The target is the pyrroloquinoline quinone biosynthesis peptide chaperone PqqD from Gammaproteobacteria.

Target sequence: MHKPNIDIDEFKINPQYRLQFEEAQSCYVLLFPEGLIKLSDSAAAILERCQQATTLGKLVEELKIAFPGVDGLEDDVRAFLVDALQEDWVLSAHSENV

Starting minibinder sequence: SIRKVRAKIEGLDFAIELMRDMIERLERWLREARQRAREEGATEEIRRRIRELKEQLREARRRLRESEERRRELVRERERLRERFGGGEGEDDQ

All structures and effects on binding are computed predictions, presumably reasonable estimates but not measurements.

The predicted affinity of the variant with binder Glu17 to Met and Arg63 to Val comes out far behind that of the starting design, which remains the running best. Glu17 hydrogen-bonds to target Ser42 and Arg63 forms a salt bridge with target Asp76, roles that nonpolar side chains cannot fill. The variant has no reliable modelled placement, and either mutation may be responsible.

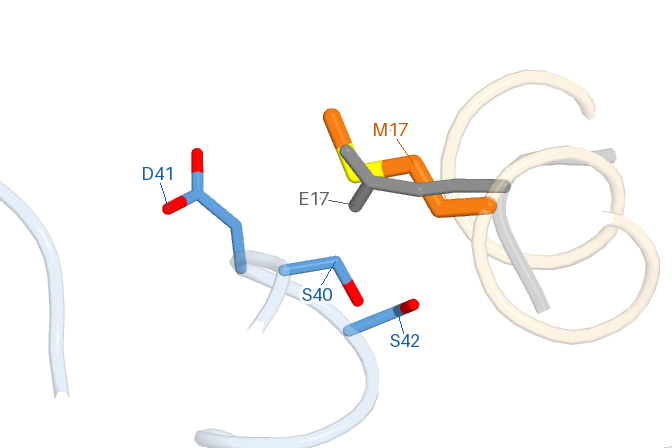
Binder Glu17 to Met beside target Ser40, Asp41 and Ser42, with the old side chain gray, the new one orange and target residues blue. Dashes in these pictures mark polar contacts in a single prediction; the text follows the consensus of the predictions, so the two can differ.

Glu17 to Ala is predicted to impair binding. On the binder's first helix, glutamate rests against target Ser40 and hydrogen-bonds to both the backbone and side chain of Ser42. Alanine only grazes Ser42, so the loss plausibly reflects polar contacts removed without replacement.

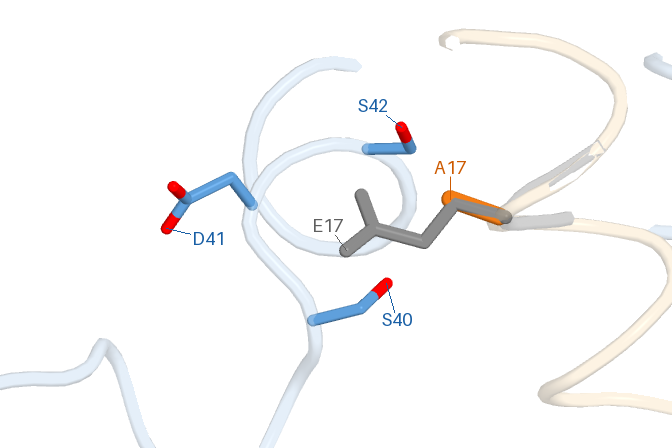
Binder Glu17 to Ala beside target Ser40, Asp41 and Ser42.

Carrying Phe14 to Tyr and Asp21 to Asn, the binder forms a modelled interaction far weaker than that of the running best. Phe14 sits in a hydrophobic pocket lined by target Ile46, Leu63, Phe67 and Leu73, while Asp21 hydrogen-bonds to target Ser40. An added hydroxyl may suit that pocket poorly, but the two effects are not separated and the new contacts are uncertain.

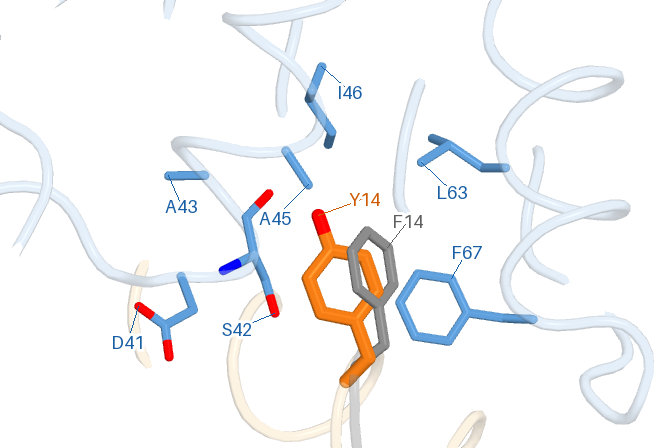
Binder Phe14 to Tyr, overlaid on the earlier pose, among target Ser42, Ile46, Leu63 and Phe67.

The variant with Glu17 to Lys and Leu18 to Met is expected to bind far less avidly than the running best. It replaces both the glutamate bonded to target Ser42 and the leucine lying against target Ser42 and Ile46. No dependable bound structure emerges to show what either new side chain does.

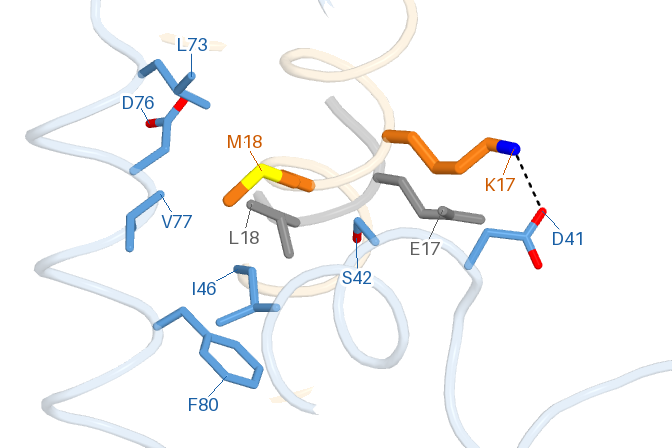
Binder Leu18 to Met and Glu17 to Lys near target Asp41, Ser42, Ile46 and Phe80.

The computed affinity of the Leu12 to Tyr variant, set against the running best, comes out ahead. Leucine hardly reaches Val70 in a target loop, whereas tyrosine packs against it and hydrogen-bonds to the backbone of Asp71. A longer side chain with a polar tip appears to suit this loop. Elsewhere, binder Leu18, Met19 and Arg25 gain contacts with target Phe80, Asp76 and Trp89, respectively, although binder Phe14 loses touch with target Leu63. Tyr12 is carried forward.

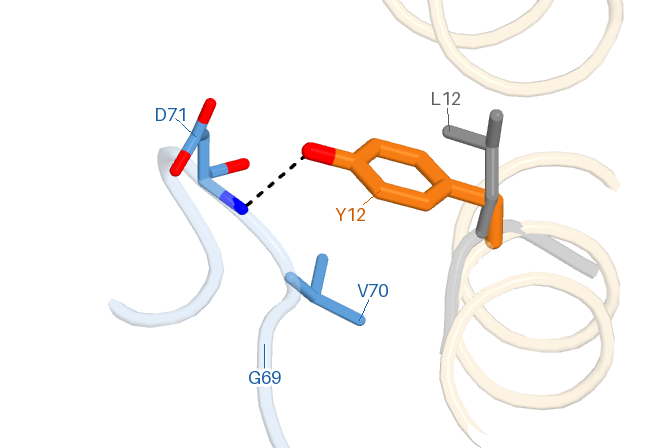
Binder Leu12 to Tyr beside target Gly69, Val70 and Asp71.

Lys8 to Trp with Arg70 to His probably makes no difference to predicted binding, and neither is kept. Tryptophan extends the lysine's contact with target Gly69 to Pro68, while histidine gives up the arginine's salt bridge with target Asp71. The changes may offset each other, or both may matter little.

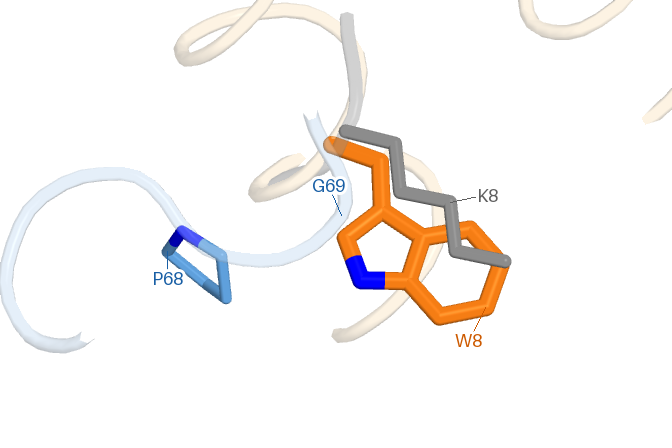
Binder Lys8 to Trp beside target Pro68 and Gly69.

With Asp21 to Ser, the binder's computed interaction with the target is weaker than that of the running best. Aspartate hydrogen-bonds to target Ser40, but serine, perhaps too short, makes no lasting contact. The backbone hydrogen bond between binder Phe14 and target Ser42 also disappears.

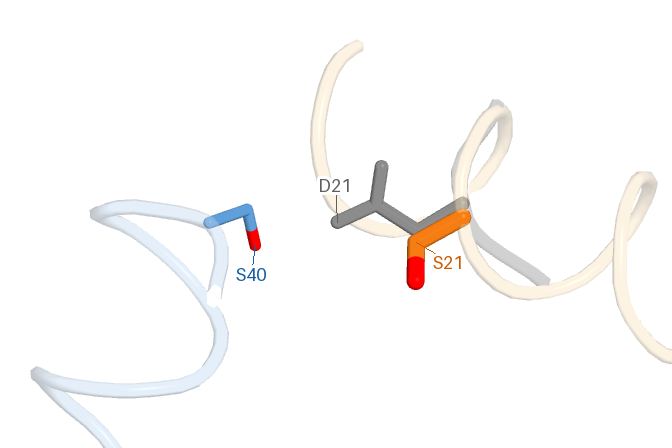
Binder Asp21 to Ser beside target Ser40.

The variant with Tyr12 to Ile and Phe14 to Thr is predicted to bind much less avidly than the running best. Isoleucine cannot supply the tyrosine's hydrogen bond to target Asp71, and threonine is probably too small and polar for the phenylalanine's pocket. Both explanations are inferred from the old contacts, since the variant cannot be placed with confidence.

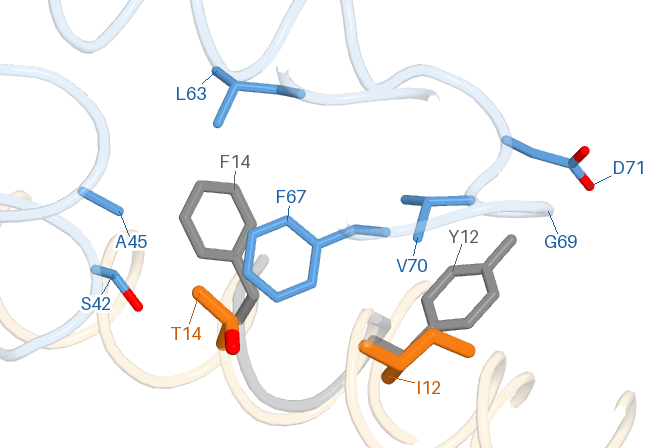
Binder Phe14 to Thr and Tyr12 to Ile, overlaid on the earlier pose, near target Ser42, Phe67, Val70 and Asp71.

In predicted affinity, the Arg63 to Asn variant falls far behind the running best. This arginine, on the binder's second helix, only brushes target Asp76 in the running best, and asparagine has no persistent partner. Losing a positive charge near an acidic surface may contribute, but the contacts do not explain so large an effect.

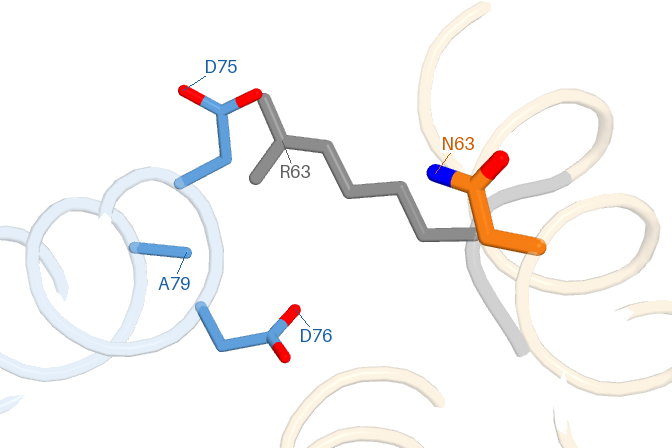
Binder Arg63 to Asn near target Asp75, Asp76 and Ala79.

Arg49 to Ser is expected to leave binding about the same and is not retained. The arginine, also on the second helix, hydrogen-bonds to target Gln86, whereas serine makes no stable contact. That bond therefore seems dispensable.

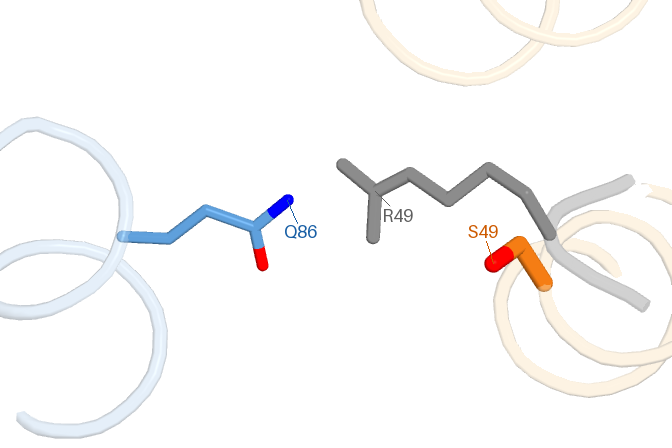
Binder Arg49 to Ser near target Gln86.

Carrying Met19 to Lys and Arg78 to Tyr, the binder forms a modelled interaction that roughly matches that of the running best, which stays unchanged. Lysine trades the methionine's packing against target Asp76 for a salt bridge, and binder position 78 has no regular target contact with either side chain. An added charge pair evidently does not guarantee a gain.

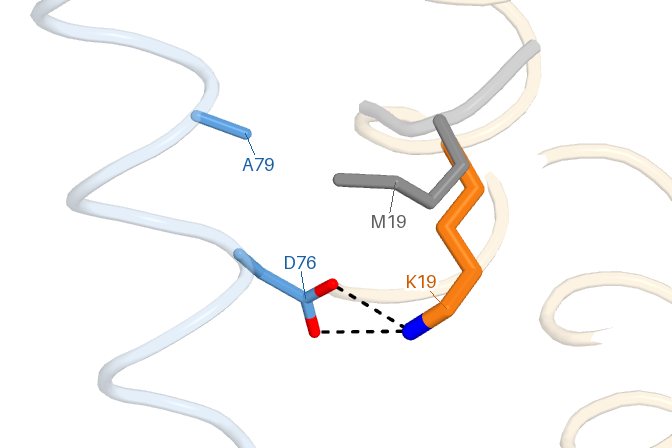
Binder Met19 to Lys beside target Asp76 and Ala79.

The variant with Asp21 to Asn and Arg25 to Glu is expected to bind far less avidly than the running best. Arg25 forms salt bridges with target Asp83 and Glu87; glutamate loses both and brings a negative charge toward this acidic patch. Asparagine also loses the hydrogen bond to target Ser40, so both mutations may contribute.

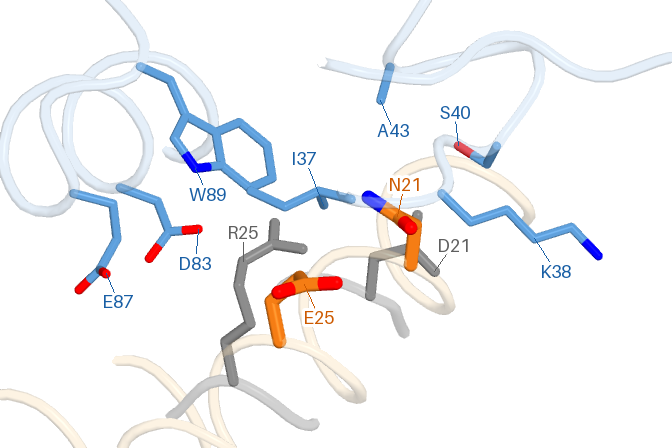
Binder Arg25 to Glu and Asp21 to Asn near target Ser40, Asp83, Glu87 and Trp89.

The computed affinity of the variant with Lys8 to Ala and Met22 to His comes out ahead of the running best. Histidine preserves the methionine's packing against target Ala79 and Asp83 and adds a hydrogen bond to Asp83, while alanine gives up most of the lysine's contact with target Gly69. The new bond is a plausible source of the gain, although neither mutation is tested alone. Both are carried forward.

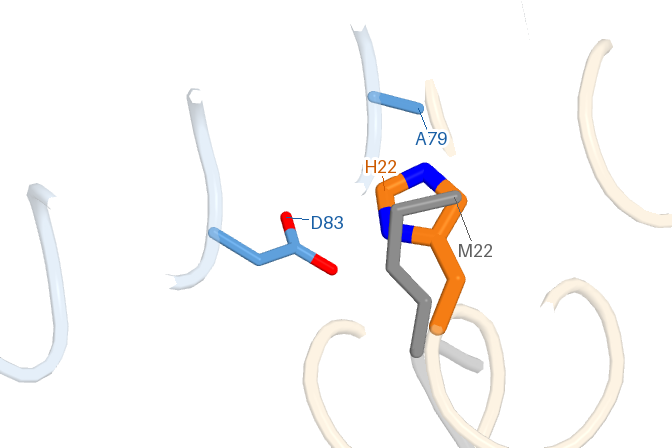
Binder Met22 to His beside target Ala79 and Asp83.

Ala8 to Thr with Gln35 to Arg makes no clear difference to predicted binding, and the pair is not kept. Threonine hydrogen-bonds to the backbone of target Pro68 and rests against Gly69, both of which alanine only skims. Binder position 35 has no consistent target contact before or after. The extra loop contacts seem to count for little.

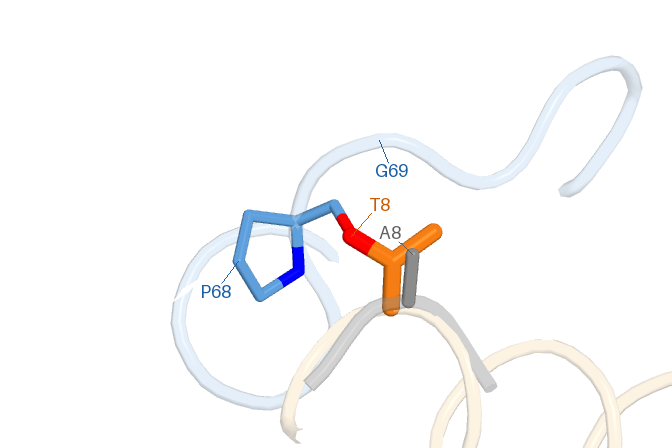
Binder Ala8 to Thr beside target Pro68 and Gly69.

With Leu18 to Glu and Arg49 to Gly, the modelled interaction is far weaker than that of the running best, and the bound arrangement is uncertain. Glutamate puts a charge where leucine meets the hydrophobic Ile46 of the target, which is probably costly. Binder Arg49 scarcely contacts target Gln86 here and has tolerated serine, but glycine could destabilize its helix.

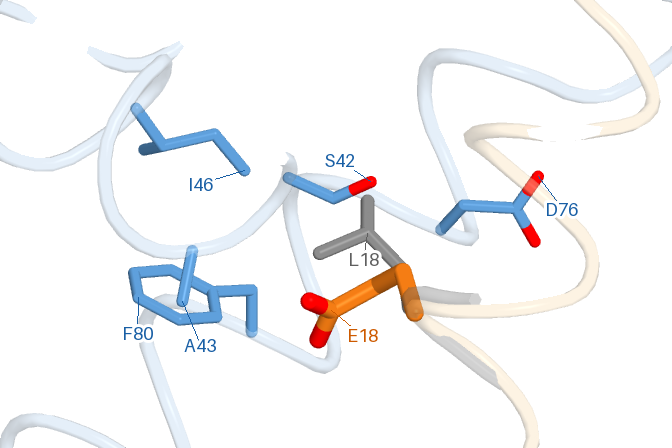
Binder Leu18 to Glu, overlaid on the earlier pose, near target Ser42, Ile46, Asp76 and Phe80.

The variant with Phe14 to His and Trp29 to Arg is predicted to bind less avidly than the running best. Histidine keeps contact with target Phe67 and adds a hydrogen bond to Ser42, but no longer reaches Ile46, Leu63 or Leu73. Where tryptophan lies across target Asp83, Gln86 and Glu87, arginine forms salt bridges with the acids and a hydrogen bond with the glutamine. The polar gains apparently fail to repay the lost packing.

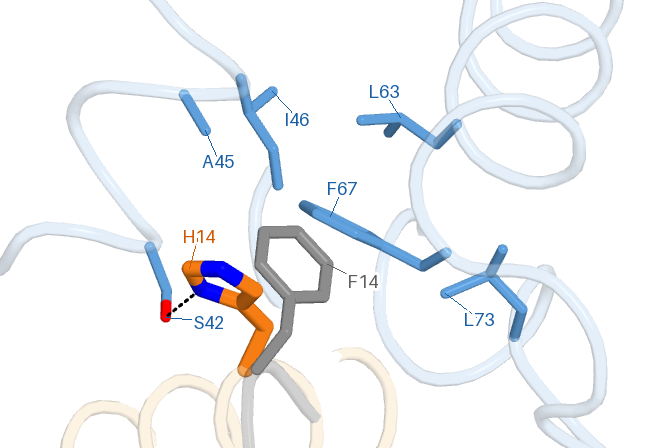
Binder Phe14 to His among target Ser42, Ile46, Leu63, Phe67 and Leu73.

The predicted affinity of the Ala8 to Arg variant comes out even with the running best, so alanine stays. Arginine turns a marginal contact with target Gly69 into packing and a hydrogen bond to its backbone. As with tryptophan and threonine, closer contact from this position brings no evident benefit.

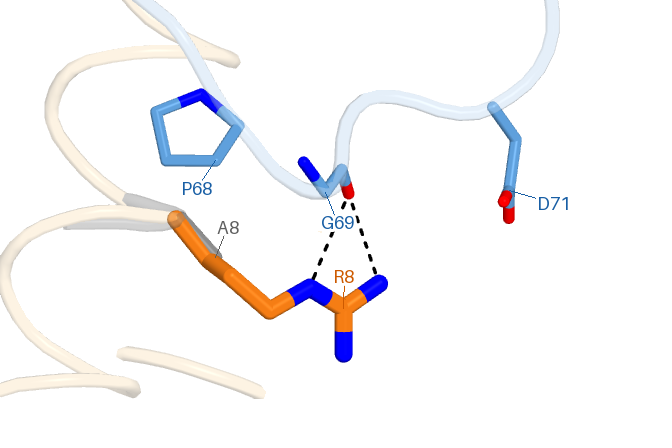
Binder Ala8 to Arg near target Pro68, Gly69 and Asp71.

Ala7 to Glu with Glu17 to Lys is expected to leave binding essentially unchanged, and neither is adopted. Binder position 7 only brushes target Pro68 in both forms. Lysine loses the glutamate's hydrogen bonds to target Ser42 but gains a salt bridge with Asp41, a possible compensation that alanine cannot offer. This casts suspicion on Leu18 to Met in the earlier lysine variant, though the backgrounds differ.

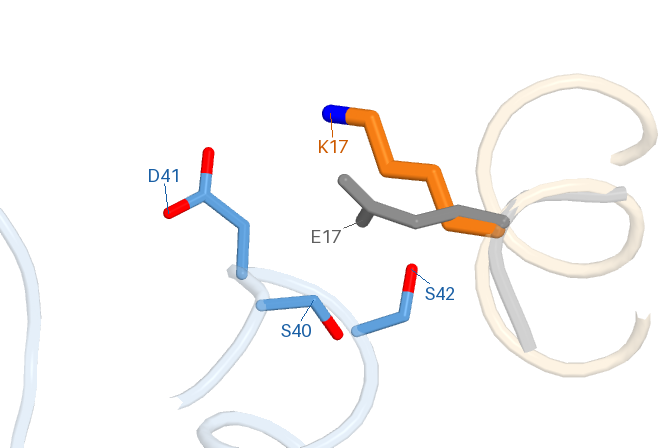
Binder Glu17 to Lys beside target Ser40, Asp41 and Ser42.

Carrying Tyr12 to Arg, the binder forms a computed interaction weaker than that of the running best. Despite its complementary charge, arginine makes only glancing contact with target Asp71 and Val70, losing the tyrosine's hydrogen bond and packing. Binder His22 also loses contact with target Ala79. Fit seems to matter more than charge at position 12.

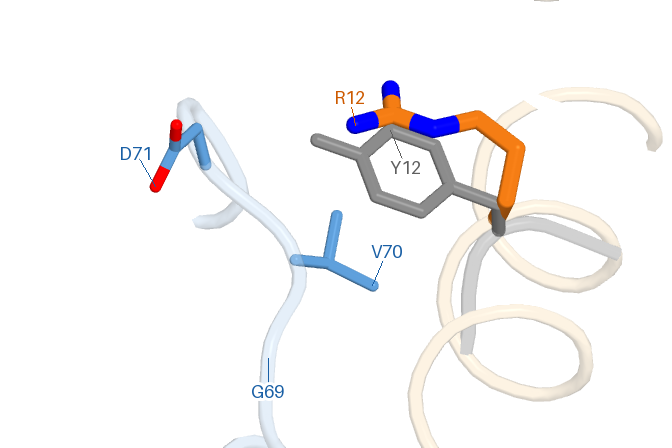
Binder Tyr12 to Arg beside target Gly69, Val70 and Asp71.

The best design overall carries Lys8 to Ala, Leu12 to Tyr and Met22 to His. Its interface is modelled with confidence, and its predicted binding is far better than that of the starting design.

Final sequence: SIRKVRAAIEGYDFAIELMRDHIERLERWLREARQRAREEGATEEIRRRIRELKEQLREARRRLRESEERRRELVRERERLRERFGGGEGEDDQ

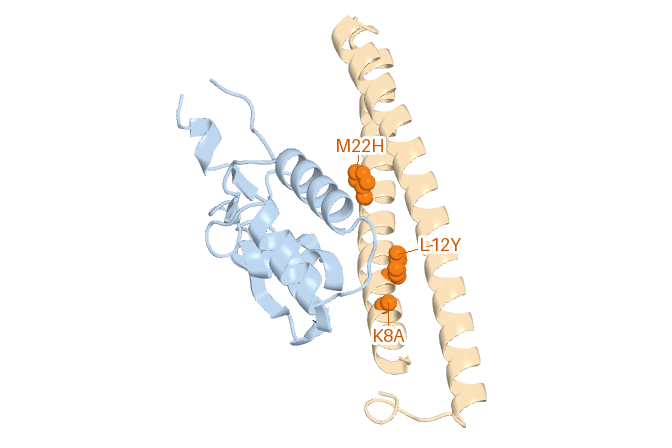
The whole final complex, with the target pale blue, the binder pale orange and the side chains that differ from the start as orange spheres.

The predictions favor a binder whose first helix presents hydrophobic side chains flanked by polar ones. Phe14 fills the pocket formed by target Ile46, Leu63, Phe67 and Leu73, with binder Leu18 alongside. Tyr12 offers a ring to target Val70 and a hydroxyl to the Asp71 backbone. Near target Ser40 to Ser42, the binder does best with Asp21 and a long polar residue at position 17, either glutamate or possibly lysine.

The target's acidic helix favors hydrogen-bond donors and positive charge. Binder His22 and Arg25 engage target Asp83, and binder Arg28 pairs with target Glu87, while the binder's Trp29 lies across both acids. From the binder's second helix, Arg63 reaches target Asp76 and the Asp71 backbone.

Binder position 8 accepts varied side chains, and position 49 accepts serine. The predictions argue against shortening residues 17 or 21 and against replacing Tyr12 or Arg63. On the less direct evidence of paired mutations, they also disfavor polar groups at position 14, replacement of Leu18 and negative charge at position 25.